# Side-chain swaps in a minibinder against gp17

The target is tail completion protein gp17.

Target sequence: MIKKINLIDLHEAIKNKLEEKTDLRAYDVVPEDVKAPFLSLQCVGKEDSSTKTMFIEKFMFYIHCFAEGDSSTKIYDVINKVEEALTEDIELPSEYNLVNQVEEGIVQIITETETFEKRAILEYSFNICYGFKCKI

Starting binder: NELSEEEKERIIRDFVEEMLRRFEESLEKLLRREAGSERAEEKIERFRKRFLRRFLRLFKKLVQ

Computed backbone of the complex, before any changes:
Amino acid sequence: MIKKINLIDLHEAIKNKLEEKTDLRAYDVVPEDVKAPFLSLQCVGKEDSSTKTMFIEKFMFYIHCFAEGDSSTKIYDVINKVEEALTEDIELPSEYNLVNQVEEGIVQIITETETFEKRAILEYSFNICYGFKCKI
Amino acid sequence: NELSEEEKERIIRDFVEEMLRRFEESLEKLLRREAGSERAEEKIERFRKRFLRRFLRLFKKLVQ
Repeated sequence: MIKKINLIDLHEAIKNKLEEKTDLRAYDVVPEDVKAPFLSLQCVGKEDSSTKTMFIEKFMFYIHCFAEGDSSTKIYDVINKVEEALTEDIELPSEYNLVNQVEEGIVQIITETETFEKRAILEYSFNICYGFKCKI
Repeated sequence: NELSEEEKERIIRDFVEEMLRRFEESLEKLLRREAGSERAEEKIERFRKRFLRRFLRLFKKLVQ
């Protein structure tokens, strides 16, 4: 029986890696009084990414980076911290098989009109193998 | 459910080729990011070790 990863385990693995390596909080739902810099995680979808030999689901995440808007270097610093953190693999429970994780790129960098904070959206994908289409 | 030796070789080749493709893509991005970095060699070595561990784990499941 193939055990598919649940989003809670995947989200926690990404959150833990980010918090460990960036030293920033990574929120699911951002509290109202949180001060920049911080991160927010958003699962944006999943799709079949199976190969000729493997059953694979690809999970796509946005990582929202928040920084004070008084300098562009602050948002660039947060982006760099996230990118450096995710050069390392996330750590999944042993029953799951990470094939690879992919830095898809920066989706957008914006300035929030109400707060003048800067926000960057980075896309990462995580490929999870559930098994093989045939075995030898 | 026995596969011919030819079929087994094809399946292994397909798996290895896919894993190599993913390795090369990830390595290329890591090299671009770490160009000129004083920690580049350390990060590349860690990446190589993690990828090899992942490859072997999947391969064991393929041939179990």

All structures and outcomes here come from computation, not from experiment.

## 1. Glu18Asp/Lys43Arg

Is binding better after Glu18Asp/Lys43Arg?

Prediction: Better, yes. The shorter Asp18 keeps target Thr51 but leaves Met54, while Arg43 preserves the salt bridge to target Glu84. Binder Arg46 also engages target Glu84 and Thr87. Neither swap can be credited alone. This candidate becomes the template, the design on which further swaps are made.

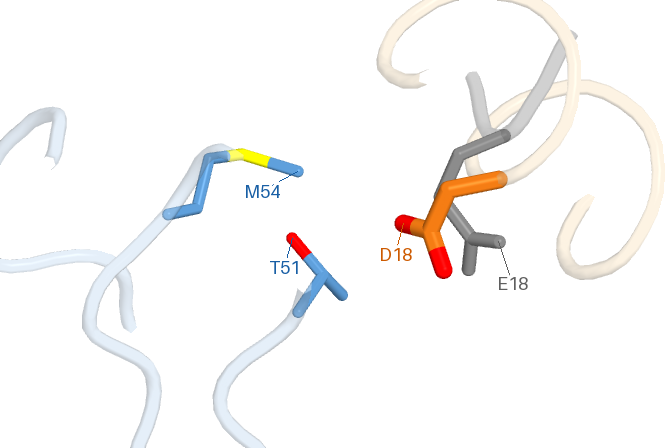
Glu18Asp beside target Thr51 and Met54, with the old side chain gray, the new one orange and target residues blue. Here and below, any dashes link polar atoms that lie close in one sampled model; only those that persist from model to model count as bonds in the text.

## 2. Phe15Met/Arg54Glu

Is Phe15Met/Arg54Glu likely to harm binding?

Prediction: Yes, likely very harmful. Met15 retains target Phe132 but loses Met54. Arg54's salt bridge to target Asp89 and hydrogen bond to the Val99 backbone give way to a hydrogen bond with Asn97. Placing a negative charge near Asp89 probably contributes.

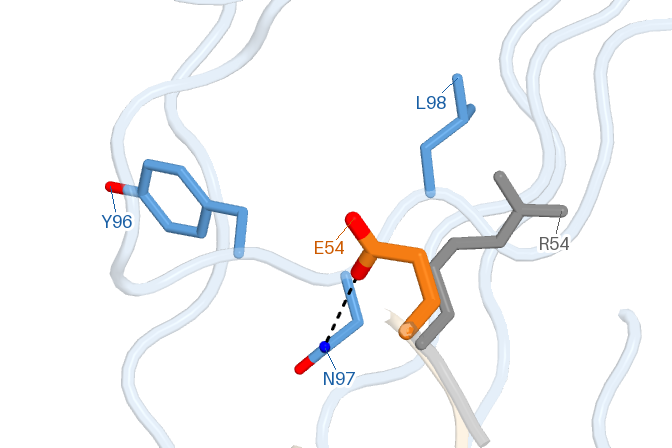
Arg54Glu near target Tyr96, Asn97 and Leu98, with the old binder laid onto the new pose.

## 3. Asp18Asn/Arg57Tyr

How would binding shift if the binder took on Asp18Asn/Arg57Tyr?

Prediction: It would likely weaken greatly. Uncharged Asn18 touches target Met54 as well as Thr51. Tyr57 rests against target Asn97, replacing hydrogen bonds to that residue and the Ser94 backbone. Binder Arg46 loses target Glu84 and Thr87. The contacts do not single out a cause.

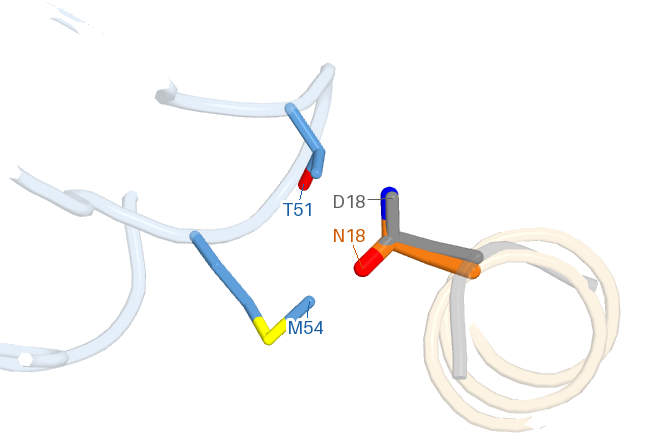
Asp18Asn beside target Thr51 and Met54.

## 4. Ile11Gln/Asp18Ser/Leu58Pro

Is binding better after Ile11Gln/Asp18Ser/Leu58Pro?

Prediction: No, it is far worse, and the binder cannot be placed reliably. In the template, Ile11 meets target Cys134 and Ile136, Asp18 meets target Thr51, and Leu58 nestles among target Asn97, Val99, Cys129 and Phe132. Proline may disrupt the second helix, while glutamine may suit its nonpolar neighbors poorly.

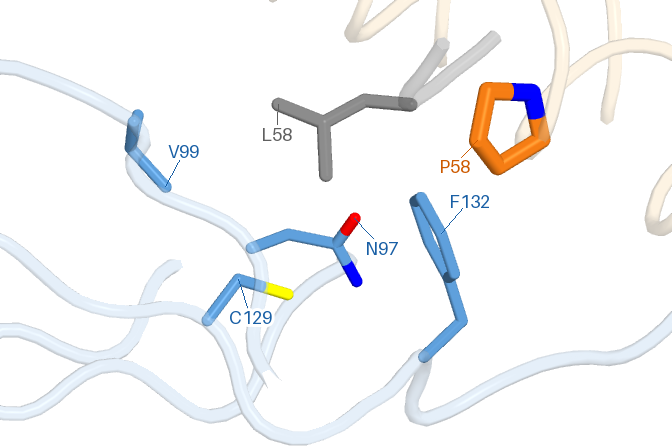
Leu58Pro laid onto the template's pose, near target Asn97, Val99, Cys129 and Phe132.

## 5. Asp18Arg/Lys29Tyr

Is Asp18Arg/Lys29Tyr likely to harm binding?

Prediction: Yes, likely severely, and no trustworthy model of the complex emerges. Arg18 reverses the charge beside target Thr51, and Tyr29 cannot reproduce lysine's salt bridge to target Glu104. Either change could be responsible.

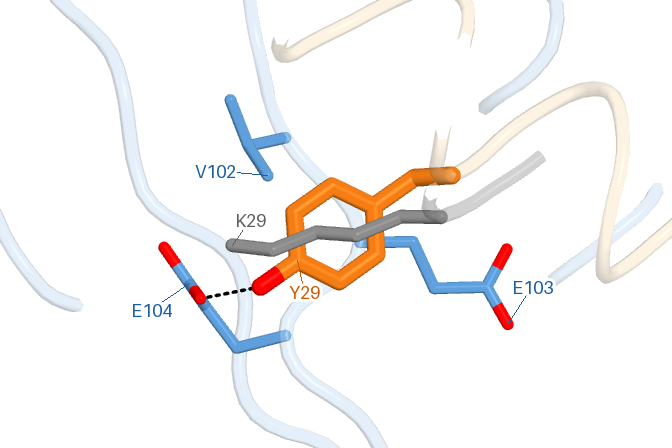
Lys29Tyr with target Val102, Glu103 and Glu104.

## 6. Lys61Leu

How would binding shift with Lys61Leu?

Prediction: It would probably strengthen. Lys61, late in the second helix, hydrogen-bonds to target Asn97 and touches Phe132. Leucine keeps only the Phe132 contact, suggesting that a nonpolar partner for this ring is worth more than the hydrogen bond. This candidate becomes the template.

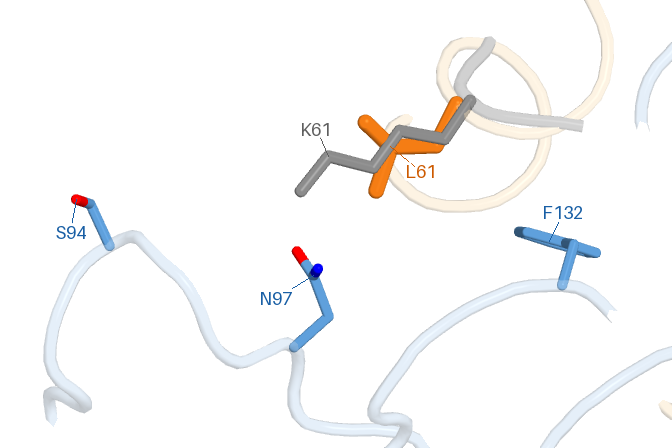
Lys61Leu with target Ser94, Asn97 and Phe132.

## 7. Leu58Phe

Is binding better after Leu58Phe?

Prediction: No, it is much worse. Phe58 keeps leucine's contacts with target Asn97, Val99 and Cys129 and adds Leu98 and Phe132. Farther away, binder Arg33 loses its hydrogen bond to the target's Glu103 backbone. The bulkier ring may fit only by shifting the binder.

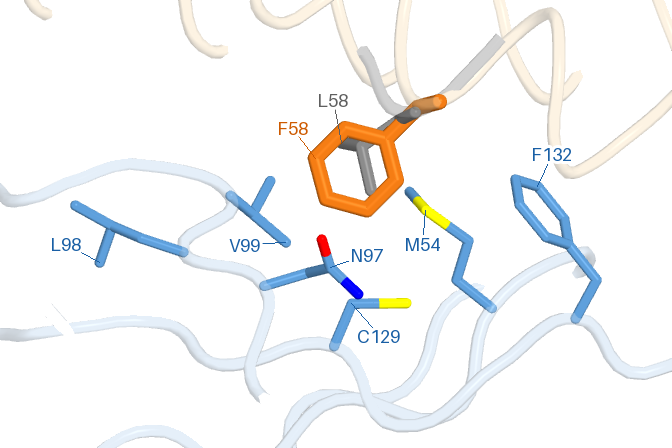
Leu58Phe among target Asn97, Leu98, Val99, Cys129 and Phe132.

## 8. Arg50Asn/Arg54Gln

Is Arg50Asn/Arg54Gln likely to harm binding?

Prediction: Yes, likely harmful. Both arginines form salt bridges with target Asp89, and their neutral replacements still reach it but cannot pair with its charge. Gln54 also lacks the hydrogen bond to the target's Val99 backbone. Leaving Asp89 without a positive partner plausibly explains the decline.

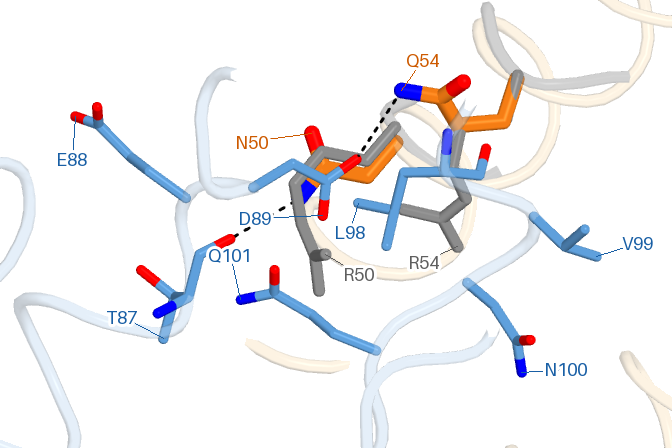
Arg50Asn/Arg54Gln near target Thr87, Asp89, Leu98 and Val99.

## 9. Arg54Ile/Leu61Tyr

How would binding shift if the binder took on Arg54Ile/Leu61Tyr?

Prediction: It would likely weaken sharply. Ile54 only grazes target Leu98 and Val99, giving up the Asp89 salt bridge and the backbone hydrogen bond. Tyr61 lies against target Phe132 as leucine does, so position 54 is the likelier cause.

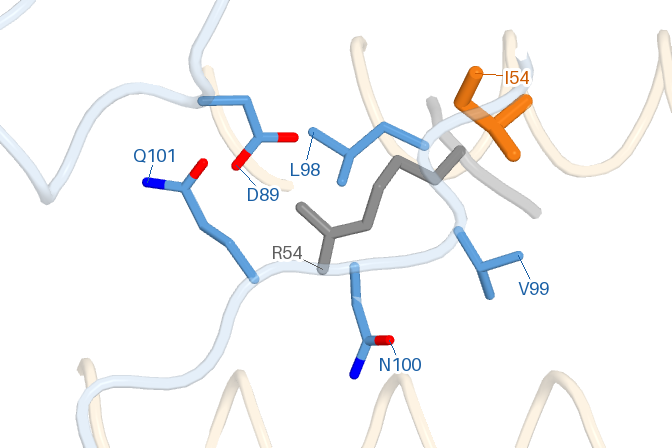
Arg54Ile near target Asp89, Leu98 and Val99.

## 10. Arg33Lys/Arg39Asn

Is binding better after Arg33Lys/Arg39Asn?

Prediction: Not better; about the same. Asn39 drops arginine's links to target Asn80 and Glu83. Lys33 keeps the salt bridge to target Glu103 and picks up Glu83, which may compensate. The template stays as it is.

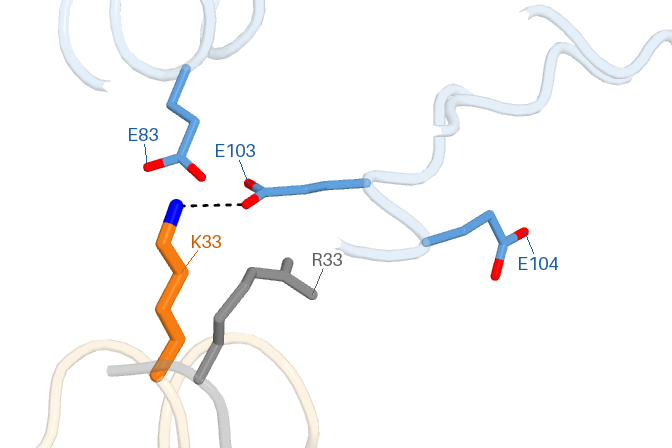
Arg33Lys with target Glu83, Glu103 and Glu104.

## 11. Glu34Tyr/Arg46Ile/Arg50Asn

Is Glu34Tyr/Arg46Ile/Arg50Asn likely to harm binding?

Prediction: No, likely beneficial. Glu34 has no stable partner, whereas Tyr34 hydrogen-bonds to target Glu84 and may ease charge repulsion. Ile46 trades polar links to target Glu84 and Thr87 for packing against Glu88. Asn50 touches target Asp89 without a salt bridge, but binder Arg54 still supplies that pairing. The gain belongs to the swaps as a group, and all enter the template.

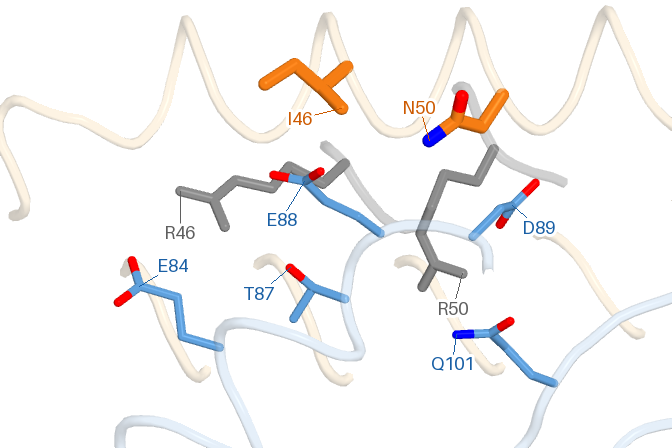
Arg46Ile/Arg50Asn near target Glu84, Thr87, Glu88 and Asp89.

## 12. Leu30Met/Leu62Met/Gln64Asn

How would binding shift with Leu30Met/Leu62Met/Gln64Asn?

Prediction: It would likely weaken. Met30 still meets target Thr87, Met62 keeps target Phe132 and Ile136, and Asn64 still just brushes target Lys135. These unchanged contacts explain little, though binder Tyr34 does lose its hydrogen bond to target Glu84.

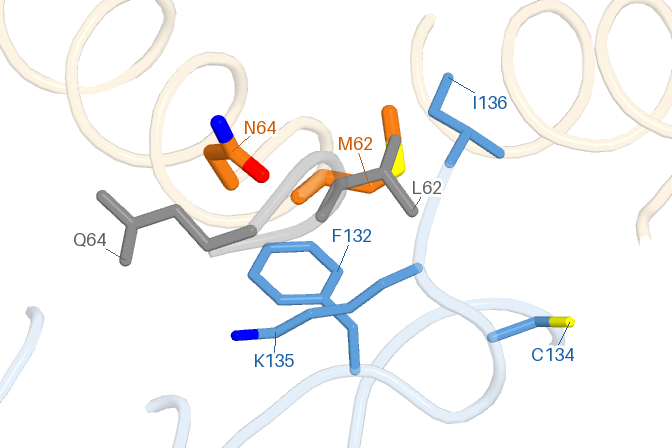
Leu62Met/Gln64Asn beside target Phe132, Cys134, Lys135 and Ile136.

## 13. Arg57Gly

Is binding better after Arg57Gly?

Prediction: Not better; essentially unchanged. Glycine gives up hydrogen bonds to target Asn97 and the Ser94 and Tyr96 backbones, while binder Leu58 gains contact with target Asn97. Those bonds apparently bring little net benefit, perhaps because water can replace them. The template keeps Arg57.

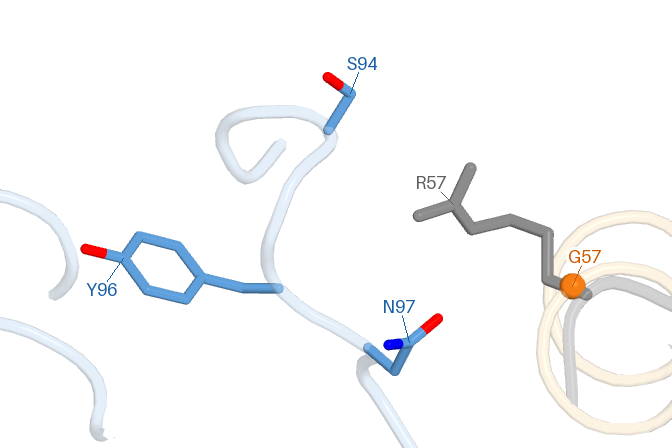
Arg57Gly near target Ser94, Tyr96 and Asn97.

## 14. Leu3Val/Arg43Tyr/Leu61Arg

Is Leu3Val/Arg43Tyr/Leu61Arg likely to harm binding?

Prediction: Yes, likely very harmful. None of the new residues holds a lasting contact. Leu3 is marginal to begin with, so the larger costs are probably the loss of Arg43's bonds to target Thr87 and Glu88 and of Leu61's packing against target Phe132.

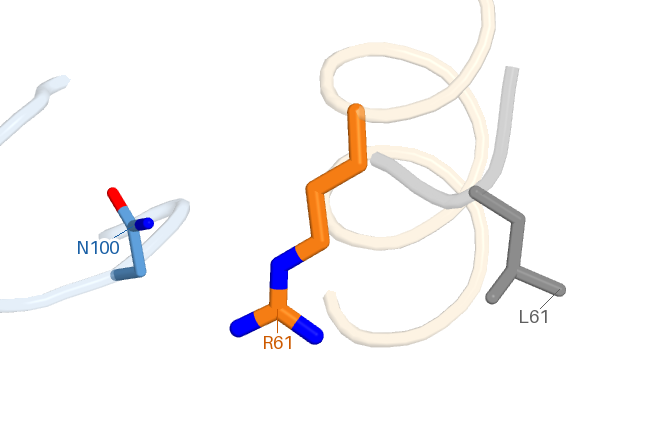
Leu61Arg with target Asn100, the old binder laid onto the new pose.

## 15. Met19Asn/Arg54Leu/Leu62Arg

How would binding shift if the binder took on Met19Asn/Arg54Leu/Leu62Arg?

Prediction: It would likely weaken greatly. Asn19 loses methionine's contact with target Val99. Leu54 retains only target Leu98, losing the bonds to Asp89 and the Val99 backbone. Arg62 still lies against target Phe132 and Ile136, but its hydrogen bonding moves from the Ile136 backbone to those of Lys133 and Cys134. Each swap may contribute.

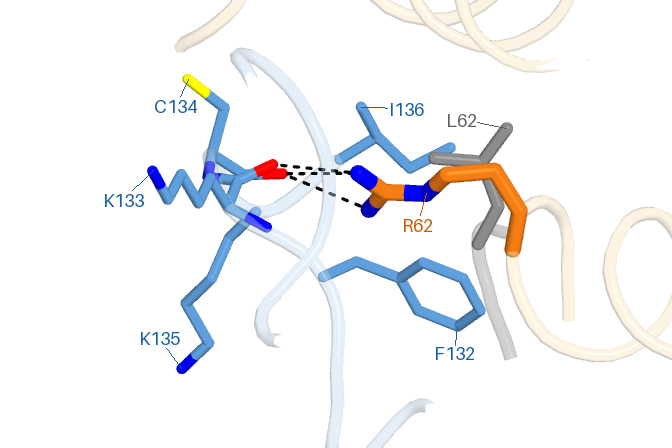
Leu62Arg beside target Phe132 through Ile136.

## 16. Arg22Ile/Arg39Lys

Is binding better after Arg22Ile/Arg39Lys?

Prediction: Not better; roughly unchanged. Ile22 touches target Asn100 but loses the hydrogen bond to it and the Val99 contact. Lys39 loses the salt bridge to target Glu84. A new salt bridge between binder Asp14 and target Lys52 may offset this. Neither swap is kept.

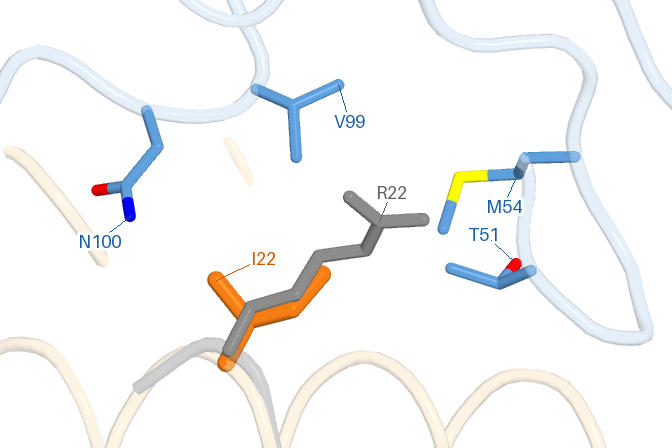
Arg22Ile near target Thr51, Met54, Val99 and Asn100, with the old binder laid onto the new pose.

## What the predictions favor

The best design is candidate 11, predicted to bind far better than the start, with a confidently modelled interface. It carries Glu18Asp/Glu34Tyr/Lys43Arg/Arg46Ile/Arg50Asn/Lys61Leu.

Final binder: NELSEEEKERIIRDFVEDMLRRFEESLEKLLRRYAGSERAEERIEIFRKNFLRRFLRLFKLLVQ

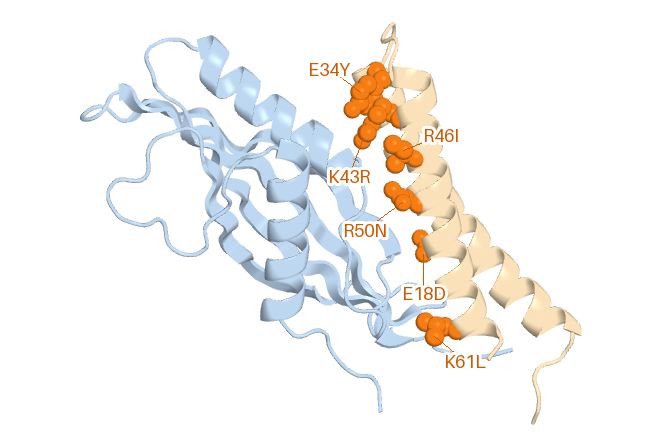
The final complex, with the target pale blue, the binder pale orange and side chains that differ from the start as orange spheres.

The predictions favor a nonpolar face against target Met54, Val99, Cys129, Phe132 and Ile136, supplied by binder Ile11, Ile12, Phe15, Met19, Leu58, Leu61, Leu62 and Val63. Single swaps give the clearest evidence: leucine is preferred to lysine at 61 and to the larger phenylalanine at 58.

They also favor arginine at binder position 54, which reaches both target Asp89 and the Val99 backbone. Every candidate replacing it fares worse, although each carries other swaps. The target's acidic Glu83, Glu84, Glu88 and Glu103 suit positive or hydrogen-bonding side chains such as binder Arg33, Tyr34 and Arg43. Not every arginine is needed: binder positions 22, 39, 46, 50 and 57 each do without it in some candidate at no evident overall cost.

The predictions argue against losing Arg54, putting extra bulk or proline at 58, and introducing polar or charged side chains into the binder's nonpolar face.